# Fitting a minibinder to the lectin domain of mouse CLEC3A

A phenylalanine offers its aromatic ring from a loop in the C-type lectin domain of mouse C-type lectin domain family 3 member A (CLEC3A). That loop and a nearby helix form the heart of the site for a 63-residue minibinder.

Target sequence: VHKKCYLASEGLKHYHEANEDCISKGGTLVVPRNSDEINALRDYGKRSLPGVNDFWLGINDMVTEGKFLDVHGFAVSFLNWDRAQPSGGKRENCVLFSQSAQGKWSDEACRSSKRYICE

Starting binder: GPPLIDFKSPAELRAAFAKPRNLQELQALYERLSPATKRKFEPVIREVMLEANRKLYKEYLAQ

Predicted complex (target, then binder):
């Protein structure tokens, strides 16, 4: 059993608003730190967000393109990019978890509306 | 690069991390923290970084 408690969103939000919602509930957007946490998120997401393929991770490269930081602004050492990702350059600075890609990541515009999970 | 900073108290950290005016300045300040400061004040640094990032994200996205 991992130490994290997850809470899936009830709706869609932009990246910033999603993280603010998580903070209002005592957490932050989820940041998986290893393969076990990827697998836990896959399982939790299938149960709690059935039929939802993408959800926000608390990871972005808004400060410097190509340098991915968590919601606290710390460098992310565990990266789980899907094939050919990240692809969007300066316009896609936020990161999605993809169920169809078995928990691999893709980049996305931070102002897109997506489901999310708080941890 | 700029010299590393050895902060000696949580109060000094909180005061310093209130000053950055954008995300770039915030990261530059964080990168100047000495390894000793990062180890000694890890929980405080996590707290002040989140607070500063939230404030500056709002401003960044308003542009």
């Amino acid at each position: 059993v991992h130490k994290k408690c997850y809470l899936a969103s009830e709706g869609l939000k932009h990246y910033h608003e999603a993280n603010e919602d998580c903070i209002s509930k005592g957490g932050t957007l989820v940041v998986p730190r290893n393969s076990d946490e990827i697998n836990a998120l896959r399982d939790y997401g299938k149960r709690s967000l059935p039929g939802v393929n993408d959800f926000w991770l608390g990871i972005n490269d808004m400060v410097t393109e190509g340098k991915f930081l968590d919601v606290h602004g710390f460098a992310v050492s565990f990266l789980n990019w899907d094939r050919a990702q990240p692809s969007g350059g300066k316009r896609e600075n936020c990161v999605l978890f993809s169920q169809s890609a078995q928990g691999k990541w893709s980049d996305e515009a931070c102002r897109s509306s997506k489901r999310y999970i708080c941890e | 690069g700029p010299p590393l900073i050895d902060f000696k108290s949580p109060a000094e950290l909180r005061a310093a991390f209130a000053k950055p005016r954008n995300l770039q300045e915030l990261q530059a300040l964080y990168e100047r923290l000495s390894p000793a400061t990062k180890r000694k004040f890890e929980p405080v640094i996590r707290e002040v970084m989140l607070e500063a990032n939230r404030k500056l994200y709002k401003e960044y996205l308003a542009q």

Every structure and binding effect here is computed, so each is a plausible estimate rather than a measurement.

At the start, binder helices 2 and 3 meet over the phenylalanine, target F74. Helix 3 continues past target H72, runs along the target helix bearing I23, E20 and H16, and ends near target M62 and R111. Each variant is made from the template, meaning the best design so far, and is compared with it.

## Y30I

Y30I scores far below the template. The tyrosine, on binder helix 2, lies against target F74. Isoleucine still reaches that ring and adds target G73, but binder R46 loses its own contact with F74. A short, branched side chain probably supports this cluster less well than an aromatic one.

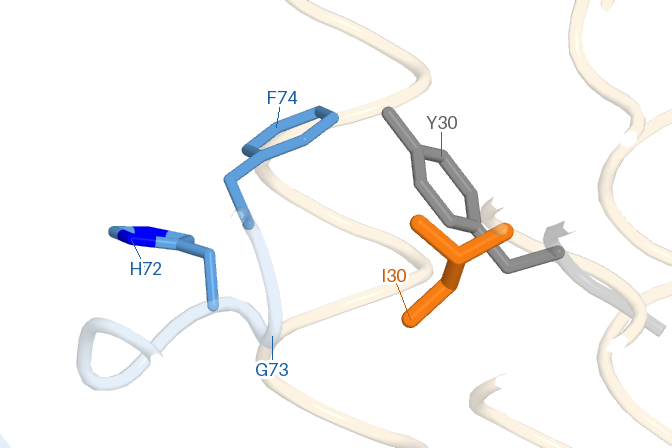
Y30I beside target H72, G73 and F74, with the old side chain gray, the new one orange and target residues blue. Each close-up shows one of several predicted models, with close polar atoms joined by dashes; the text follows the consensus of the predictions, so the two can differ.

## L50M

L50M, on helix 3, is a much poorer predicted binder. Leucine touches target T28 and H72, whereas methionine keeps only H72. Binder R46 and M49 also come off H72, and binder I45 leaves target F74. New contacts with target V63 and H16 apparently cannot make up for a looser fit around the loop.

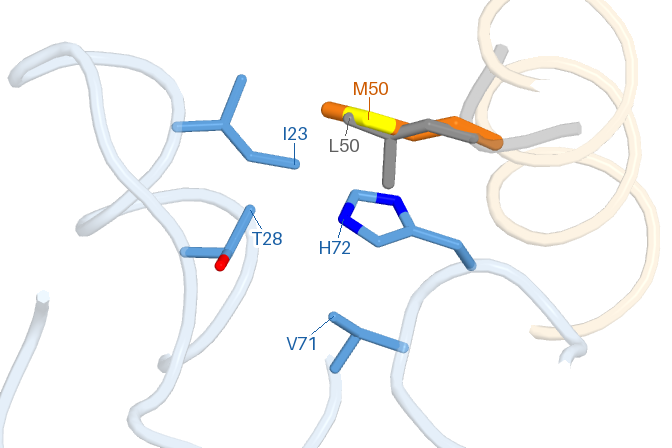
L50M among target I23, T28, V71 and H72.

## Y57N

The calculation favors Y57N, which becomes the template. This helix 3 tyrosine hydrogen-bonds to target N60 and rests against both N60 and M62; asparagine retains just M62. Farther along, binder L61 trades target H16 for C110, and binder Q63 gains a backbone hydrogen bond to target R111. Removing bulk may let the end of the helix settle more comfortably.

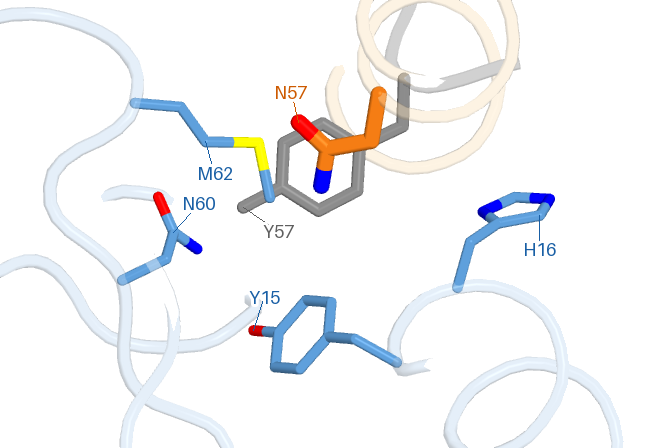
Y57N with target Y15, H16, N60 and M62.

## Y30Q/R54N

Y30Q/R54N is strongly disfavored. Glutamine stays against target F74, but binder R46 again leaves that ring, and binder Q27 loses target L69. On helix 3, asparagine keeps target I23 while giving up arginine's salt bridge to target E20. This pair alone cannot tell us how the cost is divided.

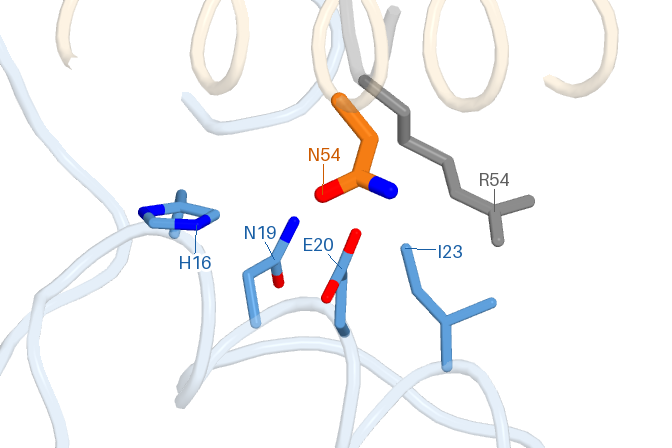
The R54N mutation of the pair, near target H16, N19, E20 and I23.

## R54N

On its own, R54N scores below the template. Asparagine touches target E20 and I23, but a neutral amide cannot form the salt bridge, and binder Q63 also loses its bond to target R111. The charge pair seems useful, and the larger drop in the preceding variant suggests that Y30Q carries a cost of its own.

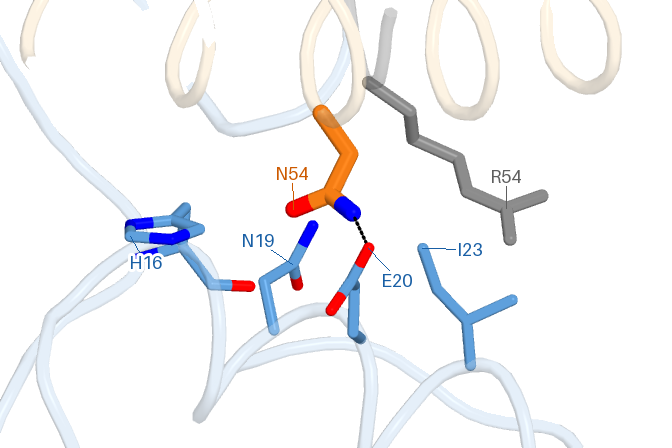
R54N alone, facing target E20 and I23.

## Q24W

Q24W scores about level with the template and is not kept. Both residues hydrogen-bond from helix 2 to the backbone of target V63, and tryptophan also leans on that valine. Extra hydrophobic contact at this spot seems to buy little.

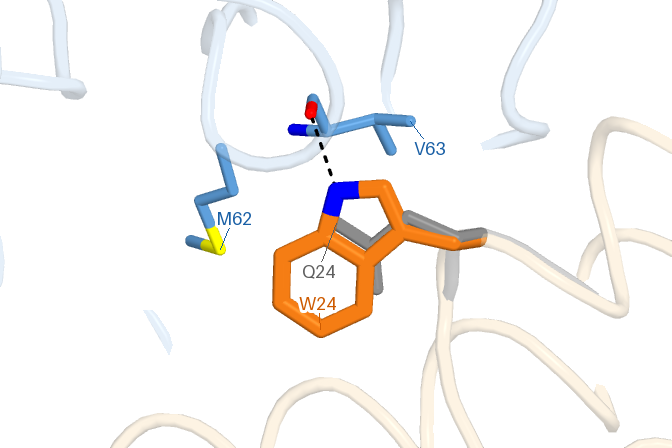
Q24W next to target M62 and V63.

## K58Q

K58Q gives a far poorer predicted binder. The helix 3 lysine lies along target H16, while glutamine only grazes target E20. Binder N57 and L61 pick up H16, but L61 abandons target M62 and C110. The penalty may therefore include a rearranged helix end.

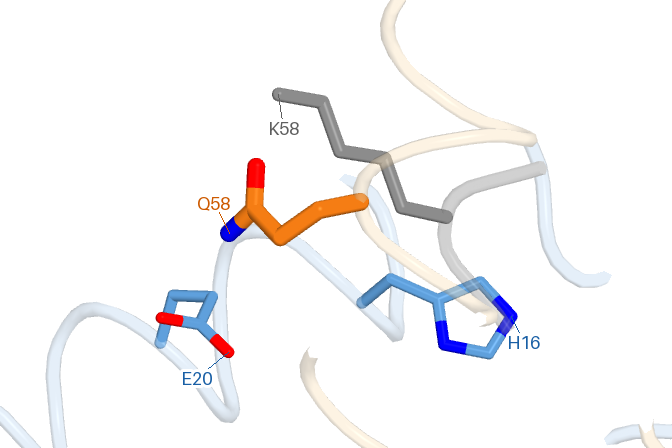
K58Q with target H16 and E20.

## A52Q/A62D

A52Q/A62D scores above the template, and both helix 3 mutations are carried forward. The contacts do not explain why: binder position 52 has no lasting target contact, position 62 only brushes target R111 before and after, and binder Q63 loses its bond to R111. Aspartate may benefit from the nearby positive charge, but neither mutation is isolated here.

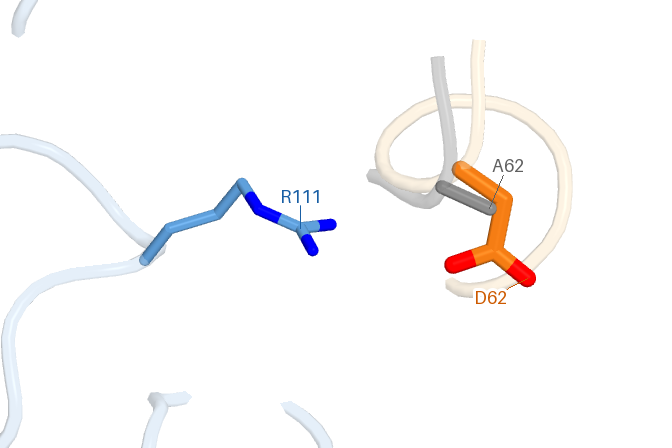
The A62D mutation of the pair, near target R111.

## K58Q alongside A52Q/A62D

Repeated on the new template, K58Q is again disfavored, though less severely. This time glutamine stays on target H16 and even hydrogen-bonds to it, yet binder L61 once more exchanges target C110 for H16. That shift, or the loss of positive charge near target E20, may outweigh the new bond.

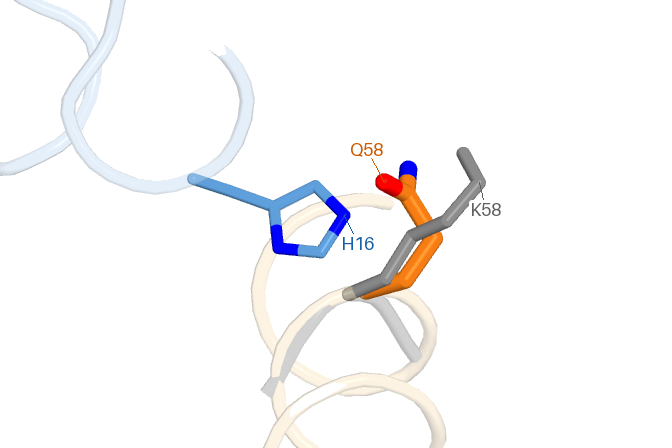
K58Q beside target H16.

## D62L

D62L is a poorer predicted binder than the template. Either side chain makes only glancing contact with target R111, but with leucine present, binder L61 loses target C110. The result fits the idea that an acid suits the surroundings of this arginine better than a hydrophobic group, even without a salt bridge.

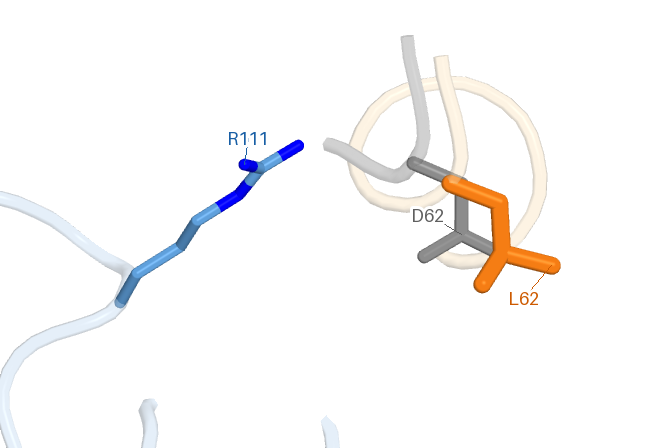
D62L near target R111.

## Q52R/K58R

The calculation disfavors Q52R/K58R. Binder position 52 still has no stable partner, arginine at 58 preserves the contact with target H16, and binder I45 gains target F74. Nothing in these contacts accounts for the decline, which could come from either mutation.

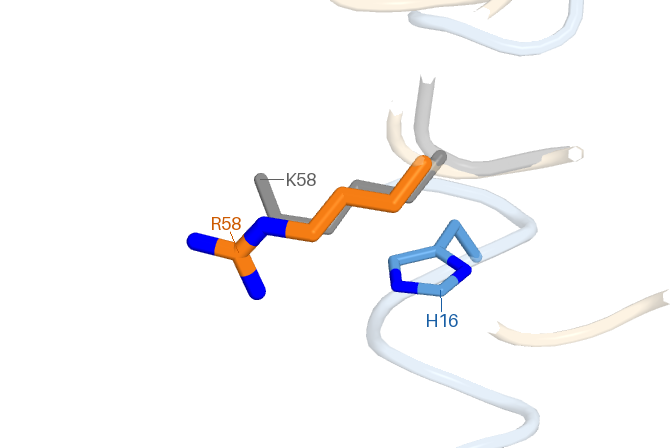
The K58R mutation of the pair, beside target H16.

## L23E/R54Y

L23E/R54Y scores far below the template. On helix 2, leucine's contact with target M62 gives way to glutamate against target V63 and L69, probably an awkward setting for a charge. Tyrosine at 54 touches target H16, E20 and I23, but replaces the salt bridge with a hydrogen bond. Binder Q24 and Q27 also lose their contacts with V63, so both regions are suspects.

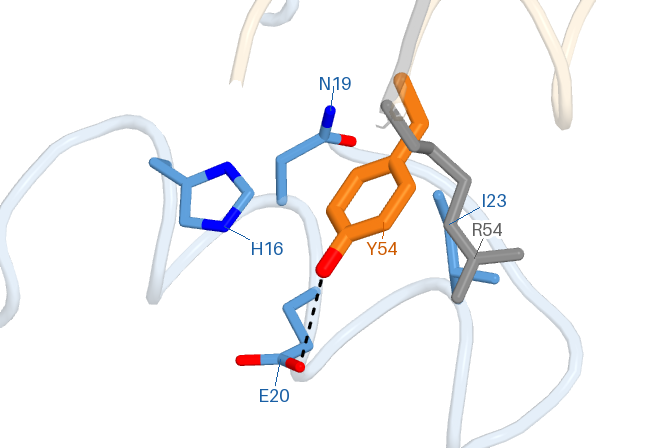
The R54Y mutation of the pair, with target H16, N19, E20 and I23.

## Q27I/L61V

Q27I/L61V is a much poorer predicted binder. Isoleucine on helix 2 covers target V63, L69 and G73, but its side chain cannot reproduce glutamine's hydrogen bond to the G73 backbone. Valine at the end of helix 3 keeps the backbone bond to target R111 but no longer reaches target M62 or C110. Either loss could be responsible.

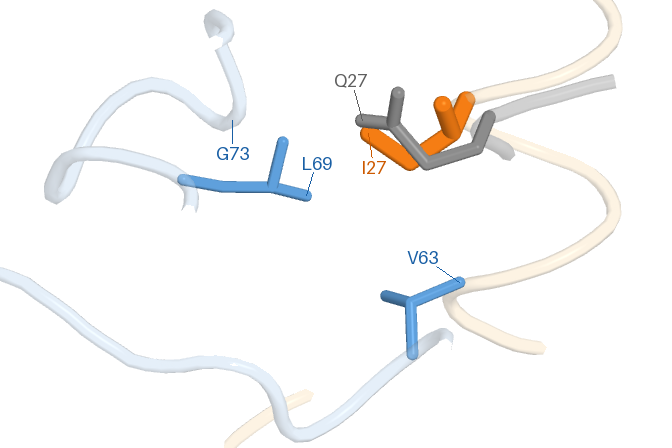
The Q27I mutation of the pair, among target V63, L69 and G73.

## N57V

N57V is a better predicted binder and becomes the template. Valine meets target M62 just as asparagine does, so no new partner explains the gain. A small hydrophobic side chain is plausibly a better match for methionine, and avoids the cost of stripping water from an amide.

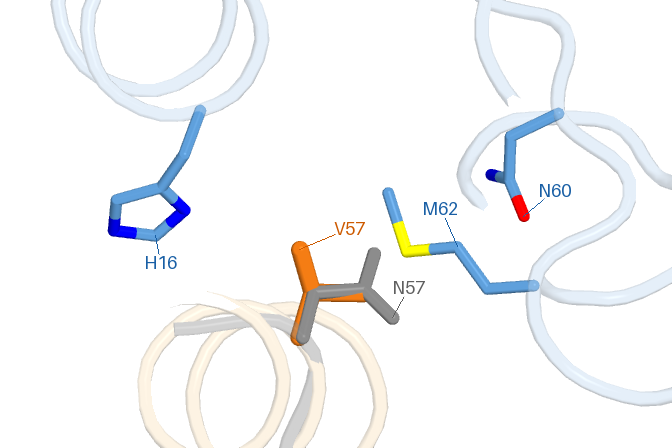
N57V with target H16, N60 and M62.

## V57I

The calculation has no clear preference between V57I and the template, so valine stays. Both side chains sit against target M62. There appears to be room for one more carbon, but no reward for it.

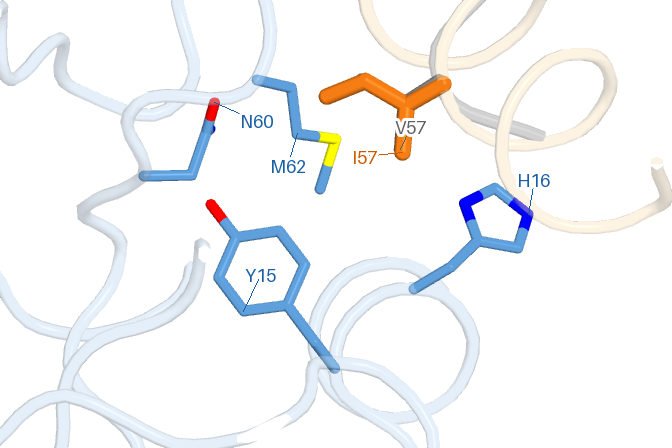
V57I with target Y15, H16, N60 and M62.

## M49R/R54P

M49R/R54P is heavily disfavored. The binder cannot be placed reliably on the target, so there are no new contacts to interpret. In the template, binder M49 spans target H72, G73 and F74, and binder R54 pairs with target E20. Arginine would bring a charge into that snug loop contact, while proline would remove the salt bridge and probably distort helix 3.

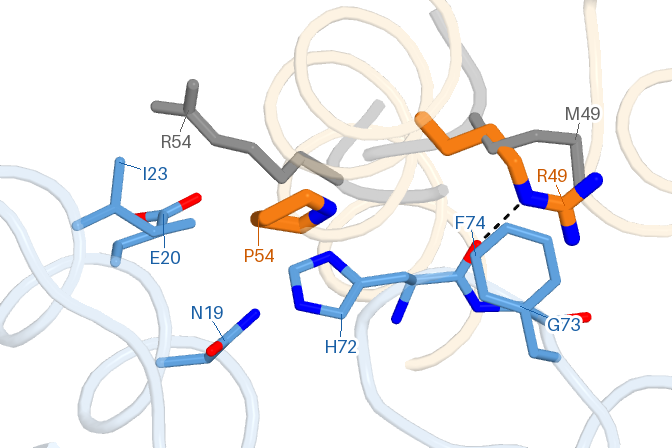
M49R/R54P with target E20, I23, H72, G73 and F74.

## N53S/K58L

With N53S/K58L, the design scores far below the template. The helix 3 asparagine hydrogen-bonds to the backbone of target H72, whereas the shorter serine merely skims target V71 through G73. Leucine at 58 keeps target H16 but lacks the charge, and binder L61 again loses target C110. The two effects cannot be separated.

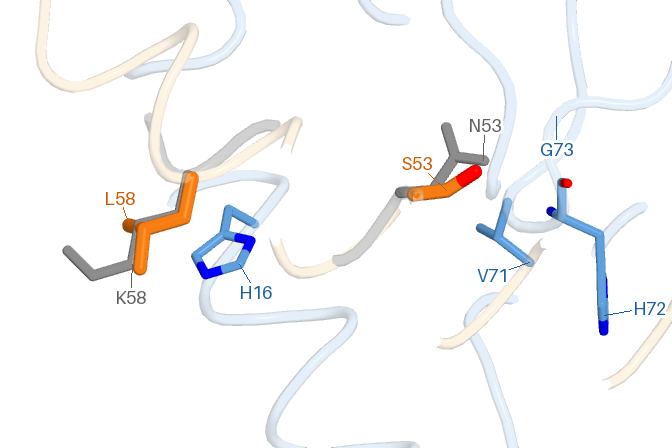
N53S/K58L with target H16, V71, H72 and G73.

## R46H/R54Y

R46H/R54Y makes a far poorer predicted binder. Arginine at 46, on helix 3, reaches both target H72 and F74; histidine reaches only F74. Tyrosine at 54 again offers target E20 a hydrogen bond in place of a salt bridge. Gains elsewhere, against target Y15, H16 and H72, apparently do not compensate.

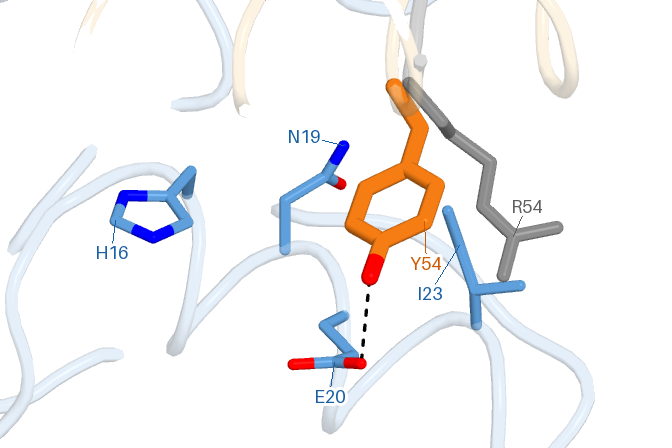
R54Y from the R46H/R54Y variant, near target H16, N19, E20 and I23.

## The final design: A52Q/Y57V/A62D

The best design is the template produced by N57V, carrying A52Q/Y57V/A62D. It scores far above the starting binder, and its interface is predicted with confidence.

Final binder: GPPLIDFKSPAELRAAFAKPRNLQELQALYERLSPATKRKFEPVIREVMLEQNRKLVKEYLDQ

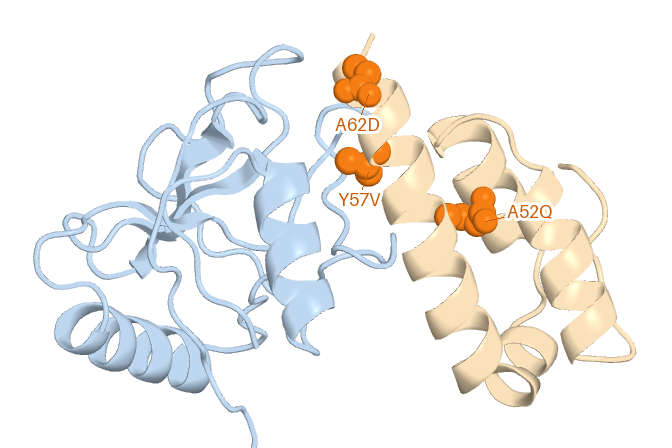
The final complex, with the target pale blue, the binder pale orange and the side chains of A52Q/Y57V/A62D as orange spheres.

## What this target wants from a binder

The predictions favor a close wrap around the target loop from H72 to F74. The binder supplies an aromatic ring at Y30, a long side chain at R46, and hydrophobic packing from I45, M49 and L50. The amides of binder Q27 and N53 hydrogen-bond to the loop's backbone. Positions 30 and 50 are supported by single mutations, while 27, 46, 49 and 53 are changed only in pairs and 45 is untested.

Along the target helix, the calculation prefers arginine at binder position 54, paired with target E20, and lysine at 58, against target H16. Target M62 is best served by a compact hydrophobic residue at binder position 57, valine or isoleucine, together with binder L23, Y60 and L61. Contact between binder L61 and target C110 tends to accompany better outcomes, and aspartate is preferred to leucine at binder position 62, near target R111.

The predictions argue against removing the ring at binder position 30, putting methionine at 50, neutralizing 54 or 58, or keeping a bulky tyrosine at 57. Proline within helix 3 and loss of the hydrogen bonds to the loop's backbone also look risky. Extra contacts alone are a poor reason to give up a well-matched interaction.